Student: The target is a DUF3850 domain-containing protein from Gammaproteobacteria.

Target sequence: MVKQLNNRETTHKLKILPKHFRDVVSGNKKFEVRYNDRDYHVNDILILQEWNDEKSLFTGNFIRVCVTHILDDEKYLQKGYVILSIARVLNLTRDKATVAKENERDQ

Starting minibinder: SNADYASFFDKNGNYTKAFFAALDKAQAISPDAAKAFFDFLDKQKGNKDPKAFKKALKKFYDDEKKKQQQ

In silico complex, binder last:
Amino acid sequence: MVKQLNNRETTHKLKILPKHFRDVVSGNKKFEVRYNDRDYHVNDILILQEWNDEKSLFTGNFIRVCVTHILDDEKYLQKGYVILSIARVLNLTRDKATVAKENERDQ
Amino acid sequence: SNADYASFFDKNGNYTKAFFAALDKAQAISPDAAKAFFDFLDKQKGNKDPKAFKKALKKFYDDEKKKQQQ
Repeated sequence: MVKQLNNRETTHKLKILPKHFRDVVSGNKKFEVRYNDRDYHVNDILILQEWNDEKSLFTGNFIRVCVTHILDDEKYLQKGYVILSIARVLNLTRDKATVAKENERDQ
Repeated sequence: SNADYASFFDKNGNYTKAFFAALDKAQAISPDAAKAFFDFLDKQKGNKDPKAFKKALKKFYDDEKKKQQQ
């Protein structure tokens, strides 16, 4: 039975340390380990915002990723934690839409 | 048409196609090269000379390829 969640967020802004950010952007790291305080679901979007913990500020770098799978098993994980499989959201279709919008604006 | 440092980001701060093309080139060499690409970019963050940037990027790829040959 699927739990009913009123007004559930499907896009989540998350802080990520620079070394993990680099691993994700490069494509070398295809997962995130998170305490499930956000009720993550497959197809949710994560906006991973690079955070400099030493300076307590966002660097301005970010990447959008899609949750493709969730491992939620206390056999392997500390209670409350999940592993989120992630894939980069490719901008190729967005680039086409952006060009079409710009052309339409110049009517 | 030239990939330089400024071309890696759009007006909204998103990574561009040029950024991912350059990064994916590094990843095709090795996962370590893909990680090293970020250190390379940090060193280039104030470089406003497109010719110097292109030379540095070519040298970066060449050096990373040599590491794979041992």

Tutor: All the structures here are computed, so every effect on binding is a prediction rather than a measurement.

Student: In the first trial, what does Asp10→Gln/Gln27→Asn/Ala34→Leu do to binding?

Tutor: It weakens predicted binding, so we keep the starting design. The binder's Gln27, in helix 1, hydrogen-bonds to the target's Asn28 and Ser26 backbone. Ala34, in helix 2, grazes Ser26, while loop residue Asp10 has no steady partner. The variant cannot be placed reliably. Asparagine may fall short, or leucine may crowd the site.

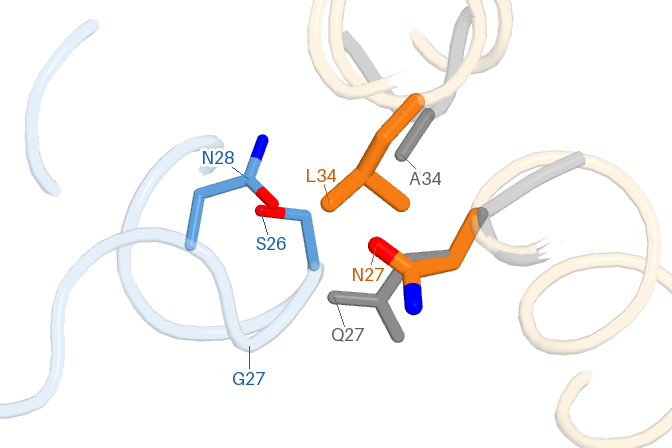
Gln27→Asn/Ala34→Leu laid onto the earlier pose near target Ser26 and Asn28, with old side chains gray, new ones orange and target residues blue. In every panel, a dashed line is a polar contact in that particular model; the description keeps to bonds found in a majority of the models.

Student: What happens to affinity with Lys17→Ala/Pro31→Ala/Phe38→Val?

Tutor: Predicted affinity rises, and this becomes the running best. Ala17 gives up lysine's contact with target Leu92, and Ala31 keeps the backbone hydrogen bond to Asn28. Val38, in helix 2, still meets target Arg22 and Val25 and adds Ser26. Binder Asp42 gains a hydrogen bond to Asn61, though Gln27 loses its bond to Asn28. The smaller valine may let the helix settle, but no mutation can be credited alone.

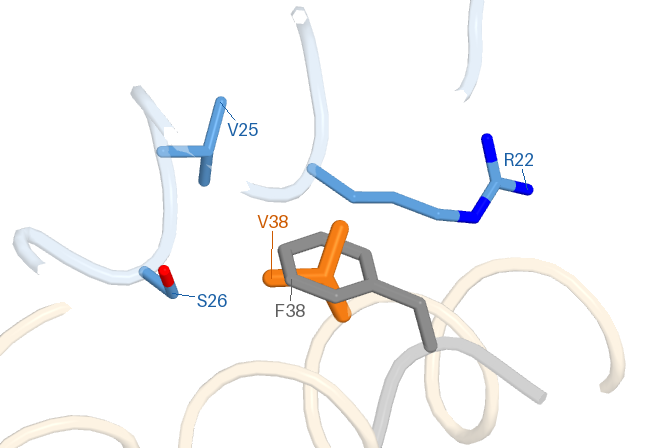
Phe38→Val beside target Arg22, Val25 and Ser26.

Student: Would swapping the running best for Tyr15→Met/Asp42→Gln improve our hit?

Tutor: No, a large predicted setback, with no dependable binding geometry. The binder's Tyr15 reaches from a loop onto the target's hydrophobic Phe21, Val25 and Ile63. Methionine lacks its flat ring, and glutamine removes Asp42's charge and may disturb the bond to Asn61. Either could matter.

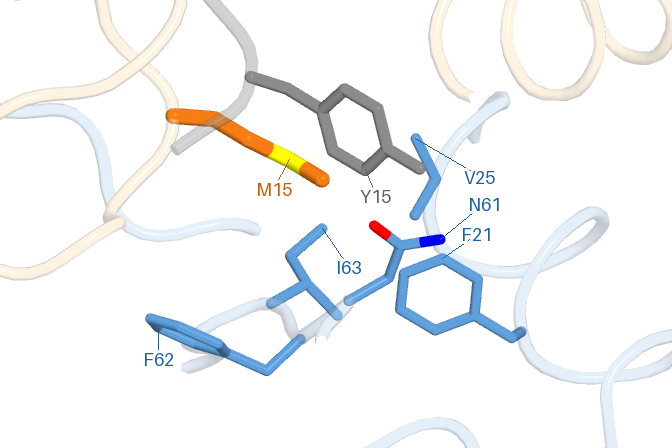
Tyr15→Met near target Phe21, Val25 and Ile63.

Student: What does Tyr15→Phe/Phe20→Trp do?

Tutor: It sharply weakens predicted binding and leaves the placement uncertain. Phe15 keeps the ring but drops the hydroxyl. Trp20 enlarges a helix 1 side chain that lies against target Arg88. This trial cannot separate the two effects.

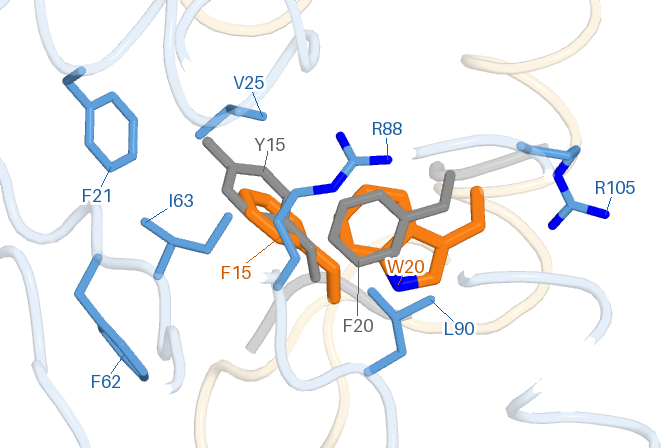
Tyr15→Phe/Phe20→Trp near target Phe21, Val25, Ile63 and Arg88.

Student: How does affinity respond to Phe20→Ile/Ala31→Thr/Ala34→Ile?

Tutor: Predicted affinity falls steeply, and no trustworthy complex emerges. Isoleucine replaces the ring against target Arg88. The binder's two alanines sit by target Asn28, with Ala34 also brushing Ser26, so branched replacements may not fit there.

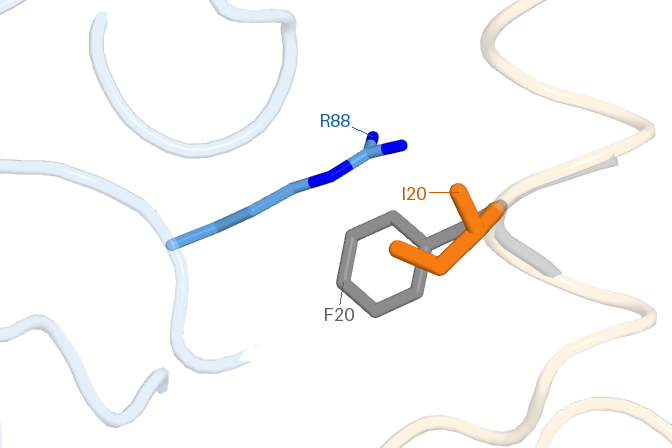
Phe20→Ile laid onto the earlier pose beside target Arg88.

Student: Would Leu23→Val/Gln27→Ser improve on the running best?

Tutor: Yes, a large predicted improvement, and both mutations carry forward. Binder Val23 rests against target Ser26 as leucine did, while Ser27 loses glutamine's hydrogen bond to that residue's backbone. The contacts don't explain the gain. Perhaps shorter side chains let helix 1 fit more comfortably.

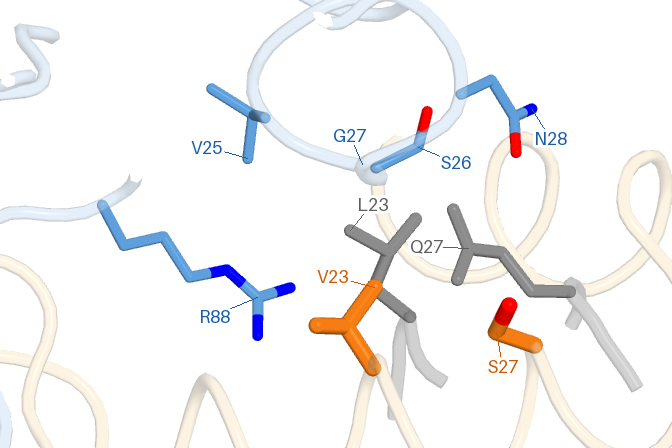
Leu23→Val/Gln27→Ser near target Val25, Ser26 and Asn28.

Student: What does Asp10→Val/Asp39→Gln do to binding?

Tutor: It greatly weakens predicted binding, and the binder shifts on the target. Position 10 has no steady contact either way. Binder Asp39, in helix 2, forms a salt bridge with target Arg22, which neutral Gln39 only skims. That lost charge pair is the likelier cause.

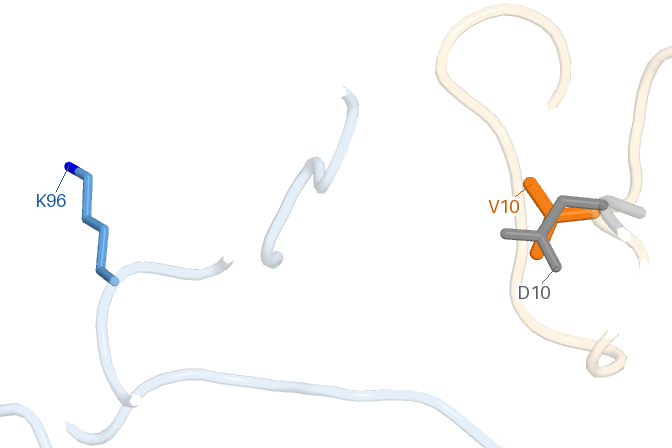
Asp10→Val with target Lys96.

Student: What happens to affinity with Tyr15→His alone?

Tutor: Predicted affinity falls. Histidine keeps the contact with target Ile63 but loses Phe21 and Val25. A smaller, more polar ring seems to cover this hydrophobic patch less well.

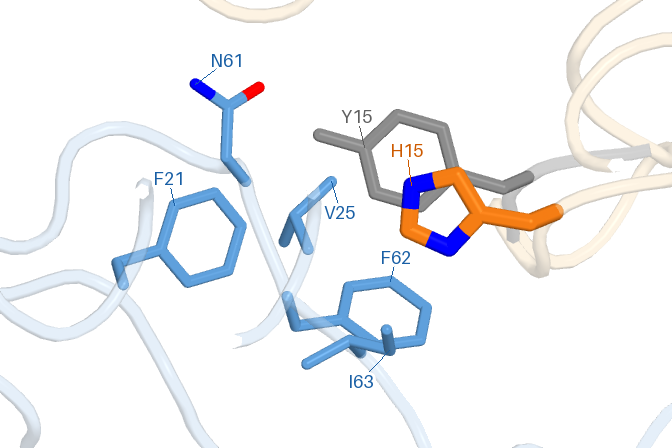
Tyr15→His near target Phe21, Val25 and Ile63.

Student: Would the Ala34→Gly variant be a better hit?

Tutor: Yes, a predicted improvement, and it becomes the running best. Gly34 still grazes target Ser26 but no longer Asn28. Binder Ser27 now hydrogen-bonds to the Ser26 backbone, and Val38 trades Ser26 for Phe21. Glycine usually destabilizes helices, but removing the methyl may allow a closer fit here. That would agree with the earlier losses involving leucine and isoleucine.

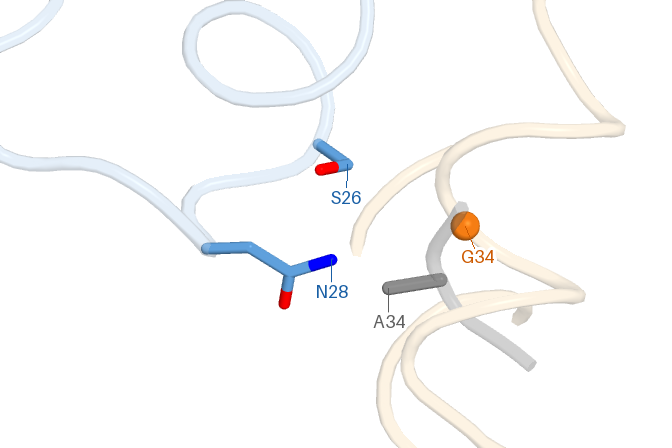
Ala34→Gly beside target Ser26 and Asn28.

Student: What does Tyr15→Met/Asp24→Leu do?

Tutor: It weakens predicted binding severely, with no reliable placement. Besides removing the ring from the hydrophobic patch, it takes away the carboxylate of binder Asp24, which forms a salt bridge from helix 1 to target Arg88.

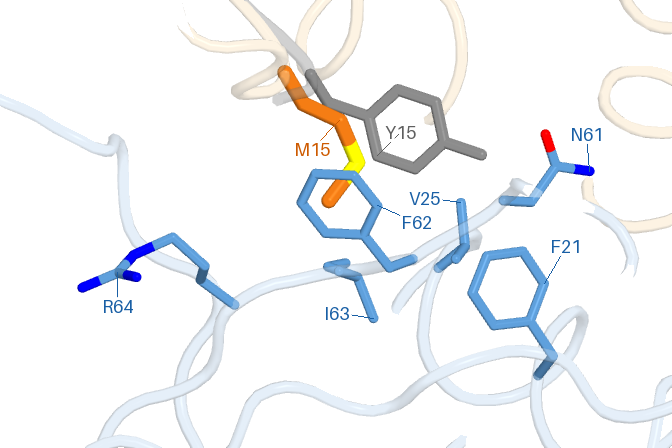
Tyr15→Met laid onto the earlier pose near target Phe21, Val25 and Ile63.

Student: Where does affinity go with Phe20→Trp/Asp62→Glu?

Tutor: Predicted affinity drops. The binder's residue 62, in helix 3, has no steady target contact in either form. Trp20 keeps phenylalanine's contacts with target Ile63, Arg88 and Leu90 and adds Val25, and binder Lys35 gains contact with target Asp23. However, Tyr15 loses Ile63, so the larger ring may be displacing its neighbor.

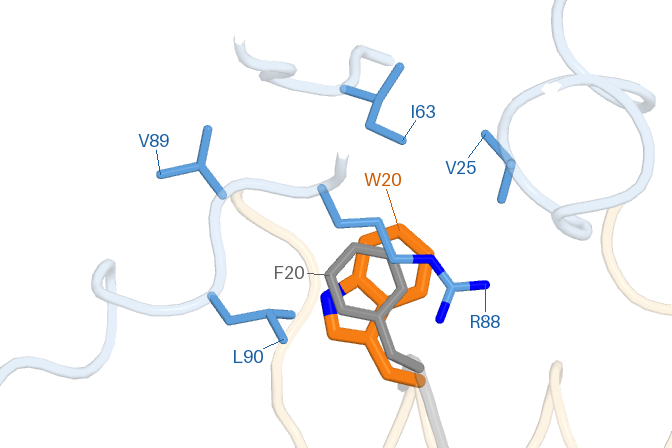
Phe20→Trp among target Val25, Ile63, Arg88 and Leu90.

Student: Would switching to Asp24→Met/Lys35→Arg help?

Tutor: No, a major predicted setback, and the complex is too uncertain to read. Binder Lys35, in helix 2, lies along target Arg22 and forms a salt bridge with Asp23. Arginine keeps that positive charge, whereas Met24 cannot pair with Arg88. That makes methionine the stronger suspect, though neither is tested alone.

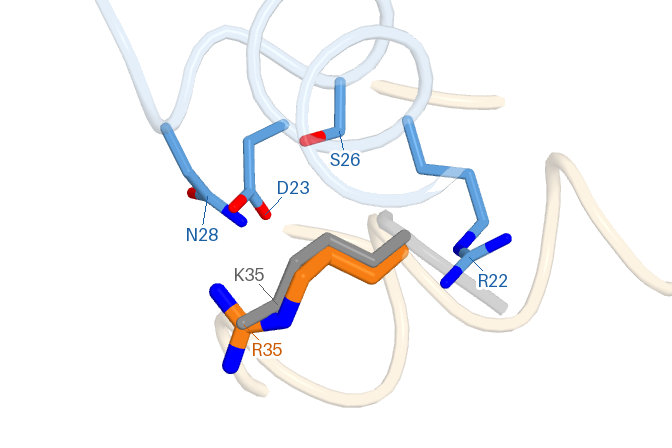
Lys35→Arg near target Arg22 and Asp23.

Student: What does Asn12→Ser/Lys35→His do to binding?

Tutor: It weakens predicted binding considerably. In the binder's loop, Ser12 exchanges faint contacts with target Phe62 and Asn91 for a hydrogen bond to the Lys96 backbone. His35 touches Lys19 and Arg22, but its link to Asp23 becomes a hydrogen bond. Histidine is mostly uncharged, so the new contacts may not repay the lost salt bridge.

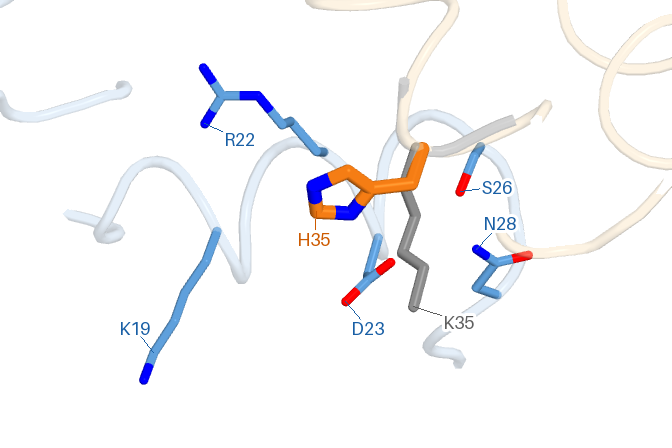
Lys35→His near target Lys19, Arg22 and Asp23.

Student: What happens to affinity when Tyr15→Pro is introduced?

Tutor: Predicted affinity plunges. Proline loses target Phe21, Val25 and Ile63 and merely brushes Phe62. It cannot reach as tyrosine does, and it may also reshape the loop.

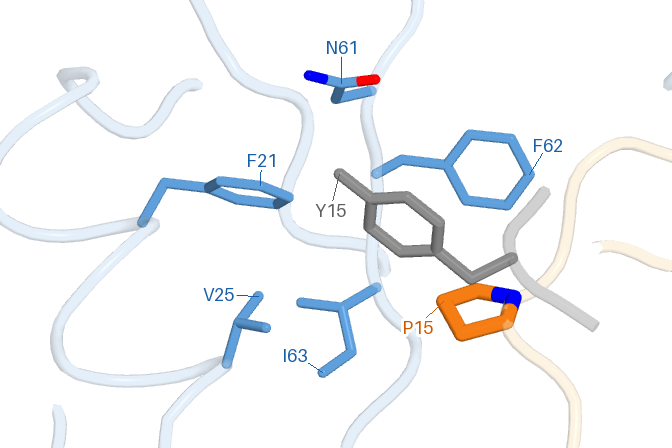
Tyr15→Pro near target Phe21, Val25, Phe62 and Ile63.

Student: Would Lys35→Ile/Asp39→Asn be an improvement?

Tutor: No, a predicted setback. Ile35 stays against target Arg22 but loses the salt bridge to Asp23. Asn39 hydrogen-bonds to Arg22 in place of aspartate's salt bridge, and binder Val38 loses Phe21. Neutral contacts appear to be poor substitutes on this charged surface.

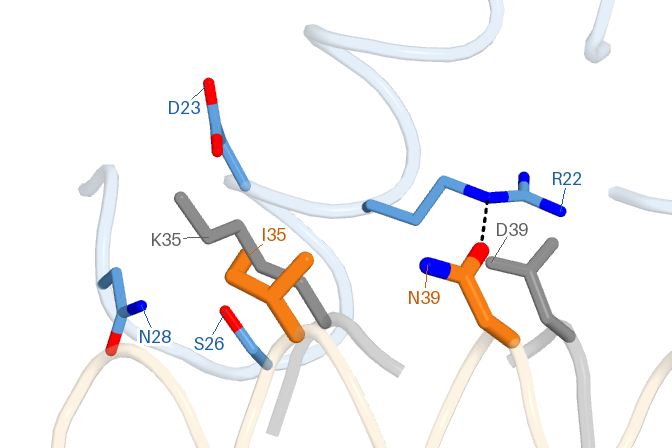
Lys35→Ile/Asp39→Asn beside target Arg22 and Asp23.

Student: What does Asn14→Asp/Phe20→Met do?

Tutor: It strengthens predicted binding, giving a new running best. In the binder's loop, Asp14 keeps asparagine's contact with target Phe62 and adds a salt bridge to Arg64 and a hydrogen bond to Asn91. Met20 stays against Arg88 and Leu90 but loses Ile63. The new charge pair is a plausible source of the gain, although the mutations are only seen together.

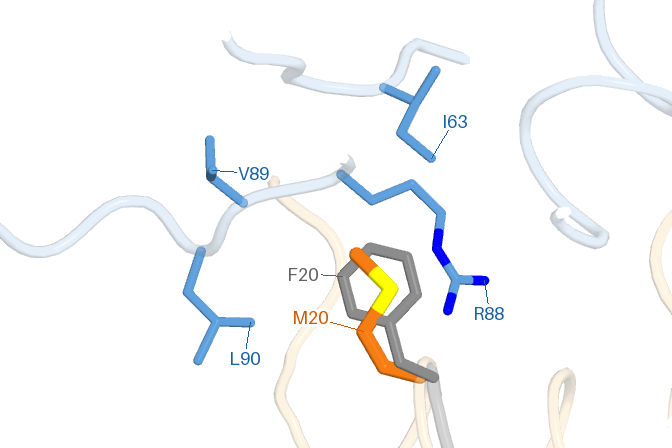
Phe20→Met near target Ile63, Arg88 and Leu90.

Student: What happens to affinity with Ser27→Thr?

Tutor: Predicted affinity holds steady, and serine stays. Threonine also carries a hydroxyl and keeps the hydrogen bond to the target's Ser26 backbone. Its extra methyl seems to make little difference.

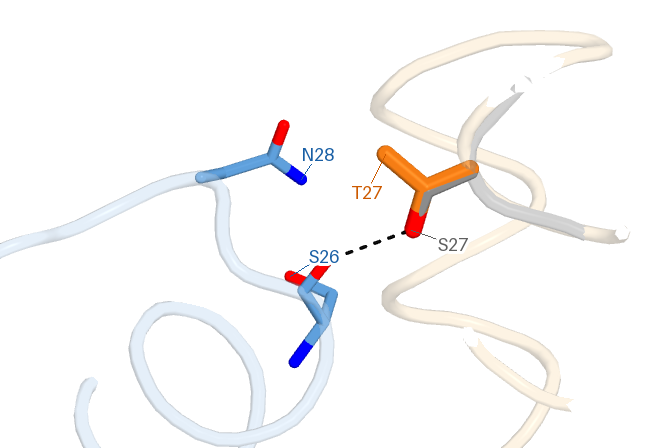
Ser27→Thr beside target Ser26 and Asn28.

Student: Would trading the running best for Gly13→Ala/Tyr15→Phe improve our hit?

Tutor: No, a large predicted setback, without a credible placement. Binder Gly13 lightly touches target Phe62, and alanine could restrict the loop's backbone. Phe15 has now appeared in two heavy losses, so tyrosine's hydroxyl may matter, but each time another mutation came with it.

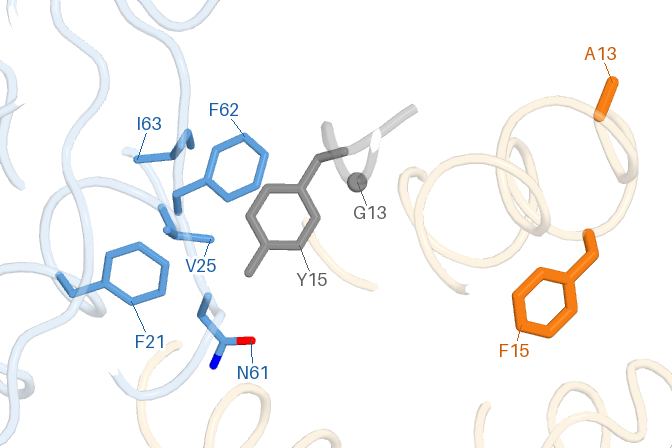
Gly13→Ala/Tyr15→Phe laid onto the earlier pose near target Phe21, Val25, Phe62 and Ile63.

Student: What does Val23→Thr do to binding?

Tutor: It weakens predicted binding. Binder Val23 now sits against target Val25, whereas threonine contacts Ser26 instead. The two are nearly the same shape, so a hydroxyl replacing a methyl probably suits the hydrophobic Val25 less well.

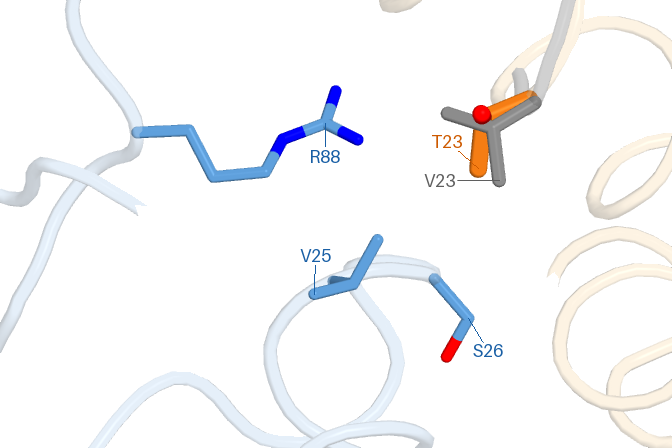
Val23→Thr near target Val25 and Ser26.

Student: Which design comes out best overall?

Tutor: The one carrying Asn14→Asp/Lys17→Ala/Phe20→Met/Leu23→Val/Gln27→Ser/Pro31→Ala/Ala34→Gly/Phe38→Val. It is predicted to bind far better than the start, and its interface is modeled with confidence.

Final sequence: SNADYASFFDKNGDYTAAFMAAVDKASAISADAGKAFVDFLDKQKGNKDPKAFKKALKKFYDDEKKKQQQ

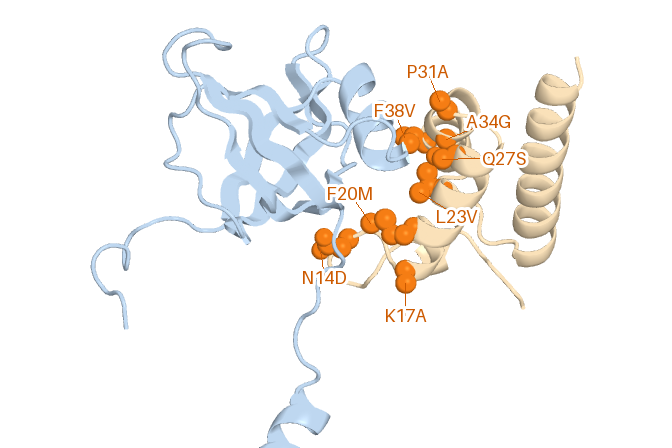
The whole final complex, with the target pale blue, the binder pale orange and side chains that differ from the start as orange spheres.

Student: So what does this target want from a binder?

Tutor: The predictions favor a hydrophobic center on the target's Phe21, Val25 and Ile63. The binder covers it with Tyr15, supported by Phe19, Val23 and Val38, while Met20 lies against target Arg88 and Leu90. Every variant replacing Tyr15 fares worse, including the single mutations to histidine and proline.

Around that center they favor complementary charges: binder Asp14 for target Arg64, Asp24 for Arg88, and Asp39 and Asp42 for Arg22, although Asp42 also sits near the like-charged Glu50. Lys35 is worth keeping too, though its salt bridge to target Asp23 is absent from the final model. Support for these charges comes from combined mutations, so each one's share is uncertain.

Near the target's Ser26 and Asn28, they favor small residues: serine or threonine at binder position 27, alanine at 31 with its backbone hydrogen bond, and glycine at 34. They argue against adding bulk at 34, placing tryptophan at 20, making 23 polar, or neutralizing the aspartates that face the target's arginines.